Side-chain changes in a minibinder modelled against a DUF2383 protein

The target is a DUF2383 domain-containing protein from Sphingobacteriaceae, possibly a single domain of it.

Target sequence: MEQKRLIIKVQQLLSHSVLETDFYDRATDQIIAPELKSAFAKYLWIRGEHIVGIKTYLLRTNHKYELPSLSPLQNERLWNFFIESVNKKDNPAILNTGIRYVRLTLNRYNNALLFSGVADRVNGMLLRHFQEIQNILQEFSLMQNRRRVF

Starting binder sequence: SIDEEFKRLIKAAKKLYKKSSGKSKELAQRLIELLEIAREMSKKEGSKEDLKLARRFLKAAEILIEAQ

Here is the predicted structure of the unmutated complex.
């Protein structure tokens, strides 16, 4: 029971992460400001590393990667805010859309961690991913506070 | 080909590693490691999802290398 629920949460996390990288991939193409573009690309890179780890875990436990029914509507709404901010050349607003997505990702990790025990092998991986994402969120927040860094 | 693009970016990341110190050197090392993993992912006859992910890794790595 607990193992099955954990696997479902990890699969949902993987599906969320794939949608996230699609958003950041498209977003990075639209960003002109070099520091902001590099920050988004760094996050995209780190999340790619996390996705490889999650897929490896699922394969080692004989579970297929299957996309759960996660709607892309969240990406569409965030994308509309993002592209509007790009059109206005509003770099703080562009960064804010990134921050909003990072927070959604942290919430997904928290959900998966609720079902993992300290003895589960996946627990250590999820905690490491969570900390790395928090570090990125802190970098984004510092960038947002510096004004005219862009 | 995608494999040739990976070879090119791995070479560029290794060059960055040699000329960098501190945090930049650490970043270059991580770039090399992930690019090699993504390259192996692209070689496996996997789903369209695996290929899309590998192309995203390539793009992100290129942006990061150019920013250094």
């Amino acid at each position: 029971m607990e193992q099955k629920r954990l696997i479902i949460k990890v699969q949902q996390l993987l599906s969320h992460s794939v949608l996230e990288t699609d958003f950041y991939d498209r977003a990075t193409d639209q960003i002109i400001a070099p520091e902001l573009k590099s920050a988004f690309a760094k996050y995209l890179w780190i999340r790619g590393e996390h996705i490889v780890g999650i897929k490896t875990y699922l394969l080692r436990t004989n579970h297929k990667y299957e996309l759960p029914s996660l709607s892309p509507l969240q990406n569409e709404r965030l994308w509309n805010f993002f592209i509007e901010s790009v059109n206005k050349k509003d770099n703080p607003a562009i960064l804010n859309t990134g921050i909003r997505y990072v927070r959604l990702t942290l919430n997904r990790y928290n959900n998966a961690l609720l079902f993992s025990g300290v003895a589960d092998r996946v627990n250590g991986m999820l905690l490491r991913h969570f900390q790395e994402i928090q570090n990125i969120l802190q970098e984004f927040s510092l960038m947002q506070n510096r004004r005219r860094v862009f | 080909s995608i494999d040739e693009e990976f070879k090119r970016l791995i070479k560029a990341a290794k060059k960055l590693y040699k000329k960098s110190s501190g945090k930049s050197k650490e970043l270059a090392q991580r770039l090399i490691e992930l690019l090699e993993i993504a390259r192996e992912m692209s070689k496996k006859e996997g789903s369209k999802e695996d290929l899309k992910l590998a192309r995203r890794f390539l793009k992100a790595a290129e942006i990061l290398i150019e920013a250094q």

All structures and binding outcomes described here are computed, not measured.

The first candidate combines Leu53Asp and Ala60Val, both in the binder's third helix, and predicted binding is reduced relative to the starting design, which serves as the reference. Leu53 rests against the target's Ile51, whereas the aspartate gives up that hydrophobic contact for a salt bridge to target Lys55. Val60 keeps the alanine's contacts with target Leu44 and Trp45 and adds Ala41. Lost packing or crowding by the branched valine could be responsible.

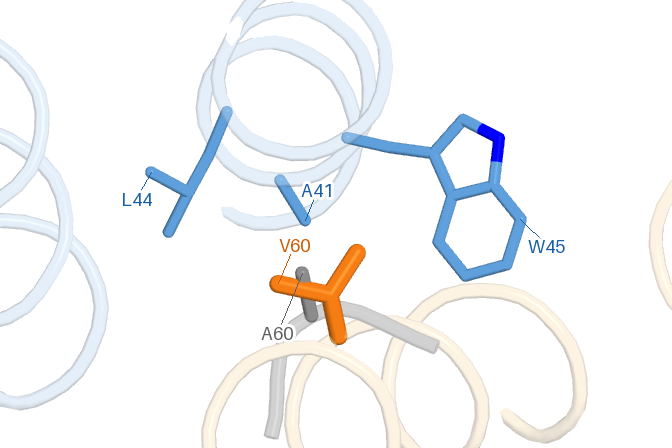
Ala60Val beside target Ala41, Leu44 and Trp45, with the old side chain in gray, the new one in orange and target residues in blue. In every panel, a dashed line is a polar contact in that particular model; the text follows the consensus of the predictions, so the two can differ.

Arg30Val, in the second helix, together with Leu53Ala is predicted to diminish binding sharply. In the reference, Arg30 forms a salt bridge with target Glu49, which valine cannot do, and alanine has less reach than leucine toward target Ile51. The candidate yields no reliable model of the complex, so these losses are only inferred.

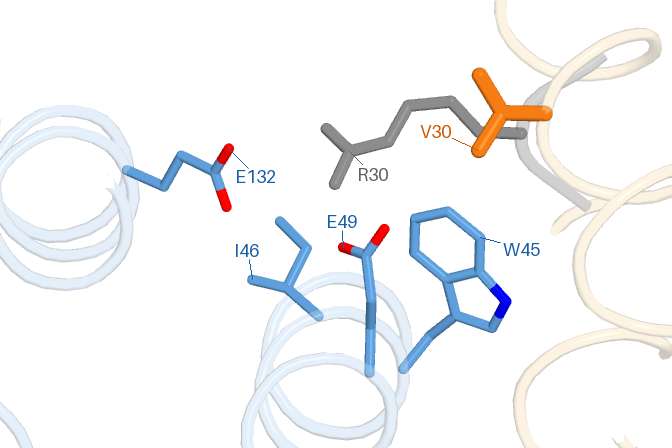
Arg30Val with target Trp45, Ile46, Glu49 and Glu132.

For Arg56Met with Ile63Tyr, the predicted effect is negative. The binder's Arg56 hydrogen-bonds to target Thr21 and pairs with Asp22; methionine keeps only packing contacts, with Thr21, Asp25 and Leu44. Farther along the third helix, Ile63 lies against target Lys37 and Ala41, while the larger tyrosine leaves Lys37, meets Thr28 and hydrogen-bonds to Asp29. The new polar contact apparently fails to offset the other changes.

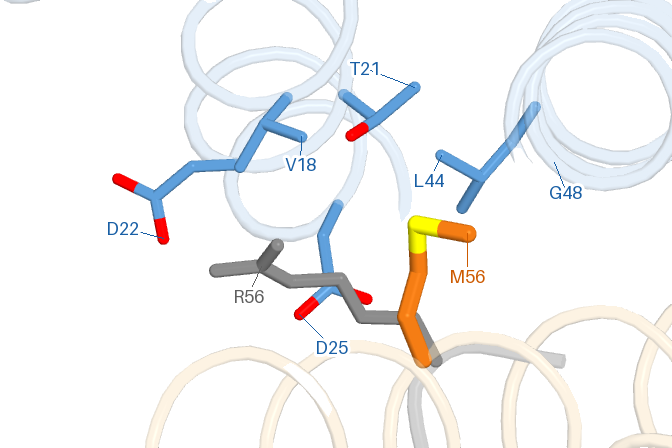
Arg56Met near target Thr21, Asp22, Asp25 and Leu44.

Pairing Arg56Tyr with Ala60Arg is expected to hurt binding severely. No dependable bound arrangement emerges, so the new contacts are unknown. Tyrosine removes the charge that pairs with target Asp22, and arginine puts a long, charged chain where a methyl group meets target Leu44 and Trp45. Two bulky residues a helical turn apart may keep the surfaces from closing.

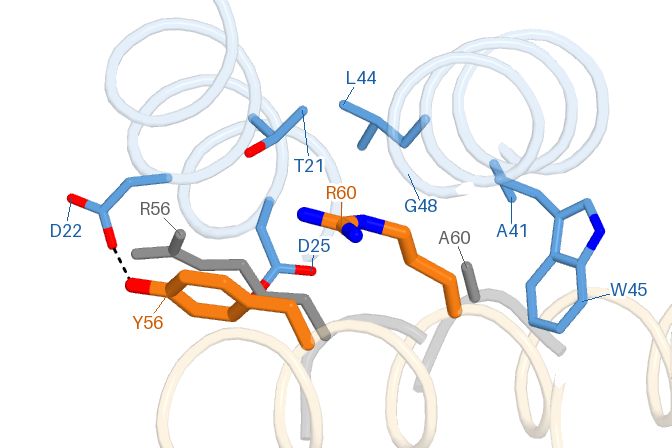
Arg56Tyr and Ala60Arg with target Thr21, Asp22, Asp25, Leu44 and Trp45.

With Met41Val alone, predicted binding is essentially unchanged. Met41, in the binder's second helix, touches target Val52, and the shorter valine makes no consistent contact. Elsewhere, the binder's Glu45 gains a salt bridge to target Lys55 and its Glu49 meets target Leu67. Either the methionine contributes little or these gains compensate, and the reference stays as it is.

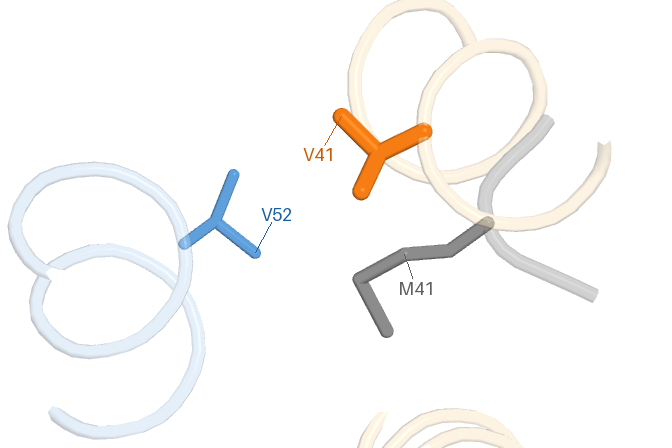
Met41Val and target Val52.

The single mutation Ala60His is predicted to diminish binding. Histidine hydrogen-bonds to target Asp25 and contacts Thr28 and Leu44, but loses the alanine's contact with Trp45. This suggests that a small side chain seated against the tryptophan is worth more here than an added hydrogen bond.

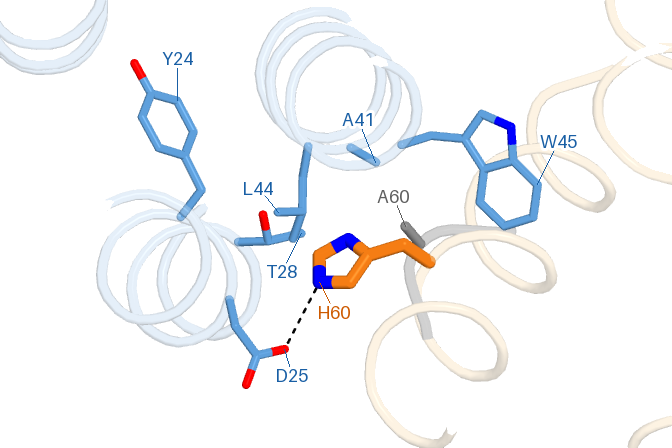
Ala60His among target Asp25, Thr28, Leu44 and Trp45.

Ala67Leu, near the binder's C-terminus, also has a negative predicted effect. The alanine only grazes target Ser38, while leucine packs against it. A small polar residue offers leucine little hydrophobic surface, but the contacts do not otherwise explain the decline.

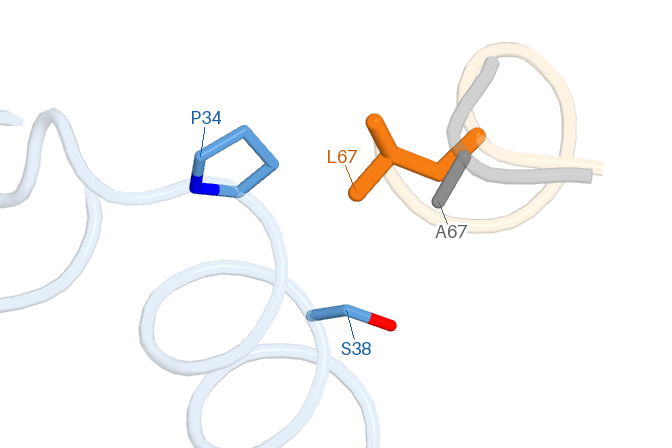
Ala67Leu beside target Pro34 and Ser38.

Predicted binding is reduced when Leu34Ala accompanies Ala60Arg. In the second helix, Ala34 still touches the leucine's partners, target Trp45 and Glu49. Arg60 forms a salt bridge with target Asp25 and retains Leu44 but, like histidine, loses Trp45. The resemblance points toward position 60, although the smaller side chain at 34 may share the cost.

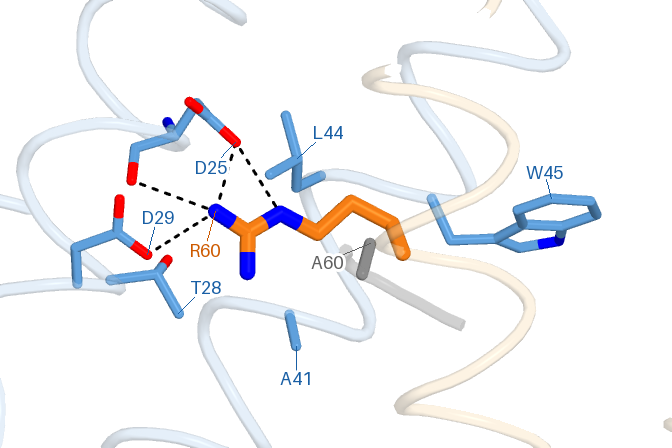
Ala60Arg with target Asp25, Asp29, Leu44 and Trp45.

Phe57Met is predicted to boost binding, and this candidate becomes the reference. Both side chains lie on target Gly48, where the absence of a side chain exposes the helix backbone. The binder's Ala60 now also reaches target Ala41. Flexible methionine plausibly fits this spot better than a rigid ring, allowing the third helix to settle closer.

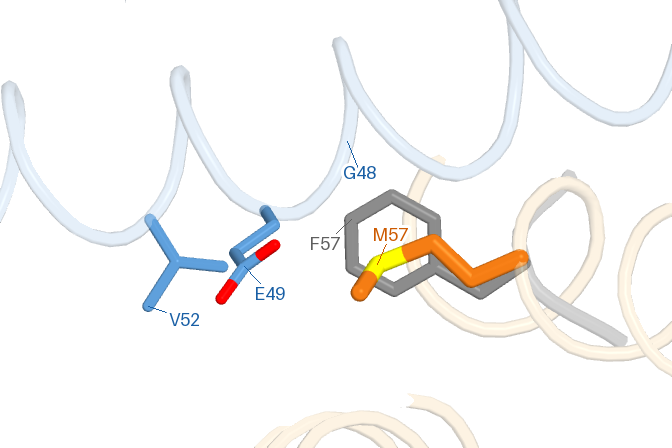
Phe57Met facing target Gly48, Glu49 and Val52.

On this new background, Leu31Arg with Ala60Ile is expected to hurt. Arg31, in the second helix, still lies against target Trp45, and Ile60 keeps the alanine's partners Ala41, Leu44 and Trp45. The binder's Leu53, however, loses target Ile51, as might happen if isoleucine pushed the third helix outward. A charge at position 31 could also be unfavorable.

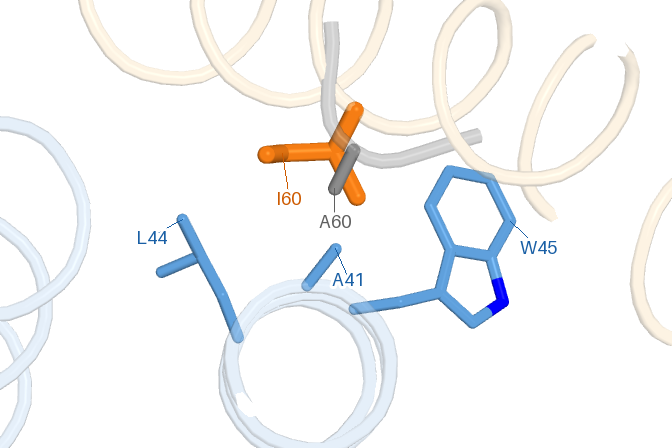
Ala60Ile against target Ala41, Leu44 and Trp45.

The combination of Leu27Ile and Arg56Leu leaves predicted binding reduced. Leu27, in the second helix, touches target Trp45, but isoleucine, which branches nearer the backbone, does not hold that contact. Leu56 stays against target Thr21 and Asp25 while forfeiting the salt bridges that arginine makes to Asp22 and Asp25 in this reference. Either change could account for the result.

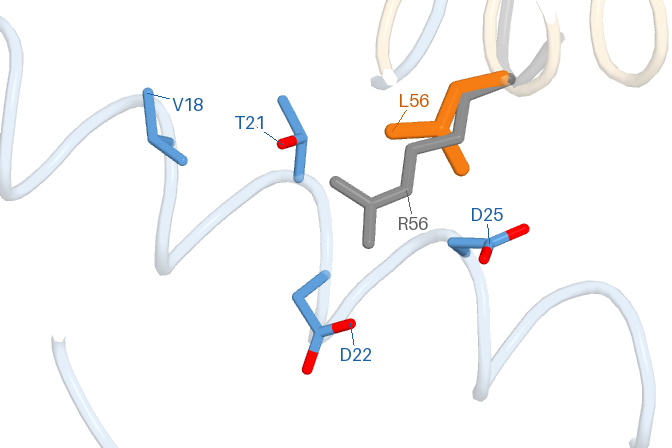
Arg56Leu with target Val18, Thr21, Asp22 and Asp25.

Leu31Val with Arg56Ala is predicted to boost binding greatly, and both mutations enter the reference. Val31 preserves the contact with target Trp45. Ala56 abandons the salt bridges and sits against target Asp25 and Leu44, while the binder's Met41 gains target Lys55 and Thr56 and its Glu45 gains Tyr65. The arginine's charge pairs are thus dispensable in this combination. Smaller side chains may permit a closer fit, which methionine, tyrosine and leucine at 56 would not, but neither mutation is tested alone.

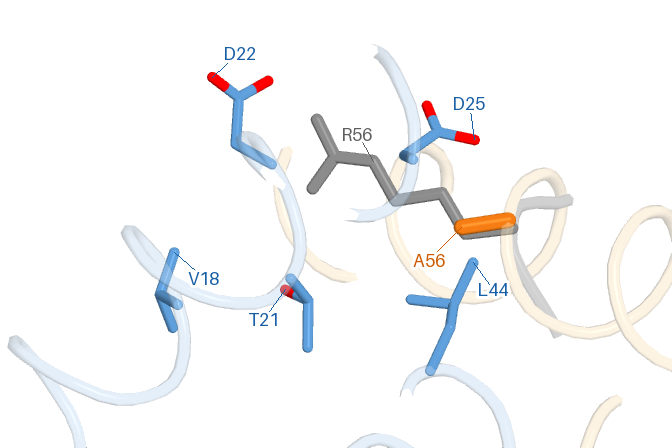
Arg56Ala near target Thr21, Asp22, Asp25 and Leu44.

Leu34Gly with Met41Leu makes no appreciable difference to predicted binding, and the reference is retained. Glycine gives up most of the packing on target Trp45, Glu49 and Val52. Leu41 only brushes Val52, where methionine also reaches Lys55, Thr56 and Leu59. The binder's Arg30 gains a salt bridge to target Glu132 and its Leu35 meets Trp45, which may compensate, but positions 34 and 41 appear forgiving.

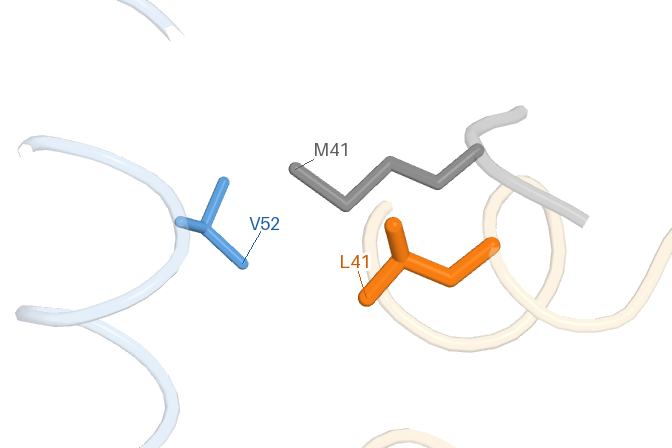
Met41Leu and target Val52, with the old binder laid onto the new pose.

The predicted effect of Arg30Met with Ile63Val is negative. Met30 keeps the arginine's packing on target Trp45 but loses Glu49 and its salt bridge. Val63 retains target Lys37 and Ala41, although the neighboring Leu64 of the binder slips off Trp45. Both candidates lacking Arg30 fare worse, which suggests that its charge matters, though each carries a second mutation.

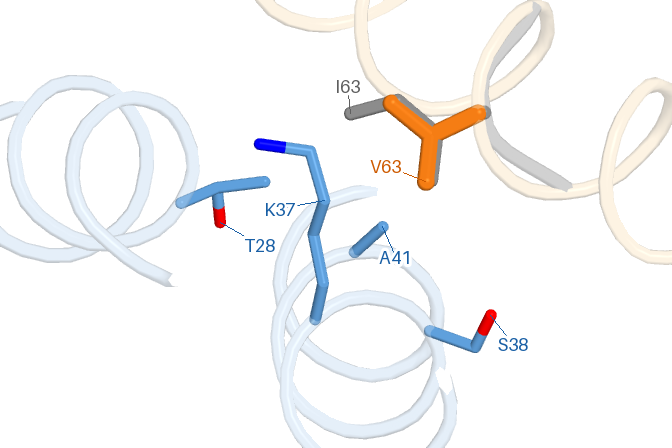
Ile63Val with target Thr28, Lys37, Ser38 and Ala41.

Predicted binding remains about the same with Leu34Arg and Met41Trp, so neither is kept. Arg34 trades contact with target Trp45 for a salt bridge to Glu49, and Trp41 covers target Val52, Lys55 and Leu59 much as methionine does. The binder's Ala60 loses target Ala41 and its Leu64 loses Trp45. Gains and losses may cancel, or these two positions may simply matter little.

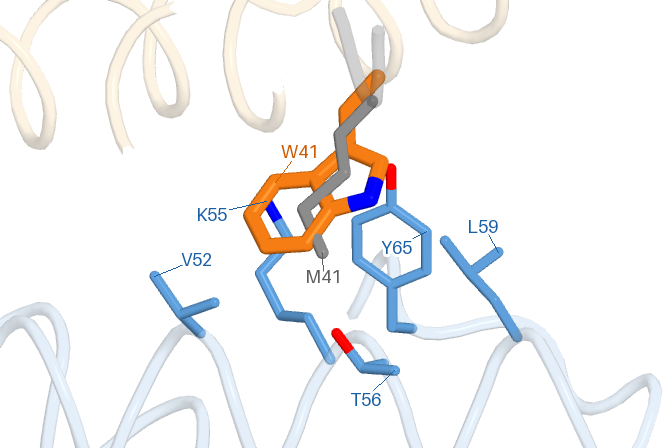
Met41Trp among target Val52, Lys55, Thr56, Leu59 and Tyr65.

Leu27Ile with Ala60Gly is expected to hurt binding substantially. Ile27 again fails to hold target Trp45, and Gly60 retains only marginal contact with Ala41 and Trp45, where alanine packs against both and against Leu44. Glycine also tends to destabilize helices. The drop is larger than in the other Leu27Ile candidate, hinting that the methyl group at 60 matters, although the reference and the partner mutation differ.

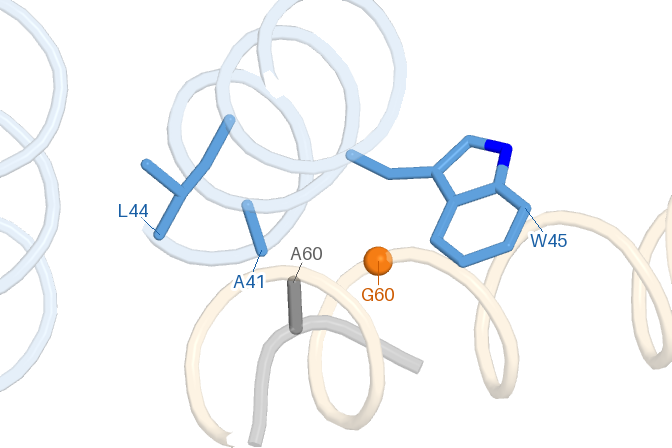
Ala60Gly opposite target Ala41, Leu44 and Trp45.

With Asp50Asn and Leu53Met, both in the third helix, predicted binding is improved, and the pair is carried forward. Asn50 replaces the salt bridge to target Lys55 with a neutral hydrogen bond. Met53 keeps the leucine's contact with target Ile51 and extends to Thr21. The longer reach is a plausible source of the gain, but the two effects cannot be separated.

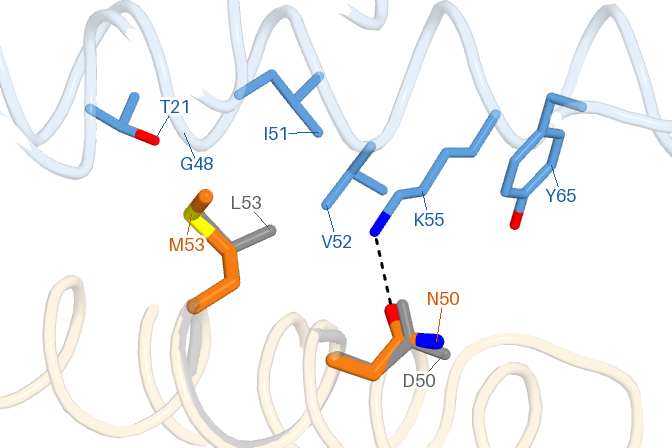
Leu53Met and Asp50Asn with target Thr21, Ile51 and Lys55.

This last candidate is the best overall. It carries Leu31Val, Asp50Asn, Leu53Met, Arg56Ala and Phe57Met, its interface is modelled with confidence, and its predicted binding is greatly improved over the start.

Final binder sequence: SIDEEFKRLIKAAKKLYKKSSGKSKELAQRVIELLEIAREMSKKEGSKENLKMARAMLKAAEILIEAQ

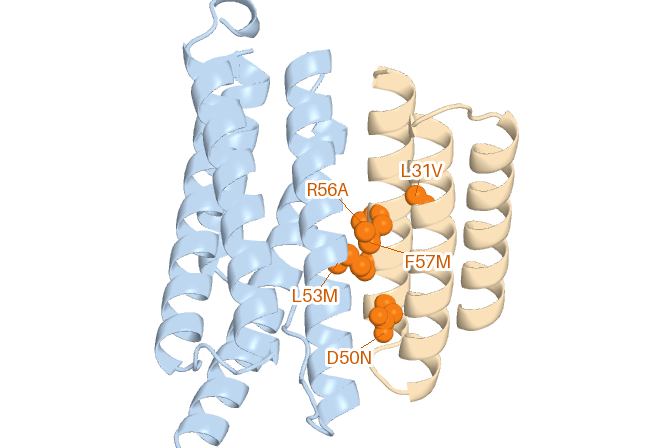
The whole final complex, with the target in pale blue, the binder in pale orange and side chains that differ from the start as orange spheres.

The predictions favor a binder that surrounds target Trp45 with nonpolar surface, supplied here by Leu27, Val31, Leu34 and the stem of Arg30 in the second helix, and by Met57, Ala60, Ala61 and Leu64 in the third. Along the third helix they favor alanine at 56 and 60, flexible methionine at 57 over target Gly48, and a long hydrophobic side chain at 53 toward target Ile51 and Thr21. Polar contacts border this core: binder Arg30 with target Glu49, Asn50 with Lys55, Lys52 with Asp22, and Lys59 with Asp25 and Asp29. Binder positions 34 and 41 seem to tolerate varied side chains.

The predictions disfavor anything larger or smaller than alanine at 60, and leucine at 67. On evidence from paired mutations only, they also argue against bulk at 56, shortening 53, and replacing Leu27, Arg30 or Ile63. Overall, they favor a close fit against the target's helices over added bulk or extra charge pairs.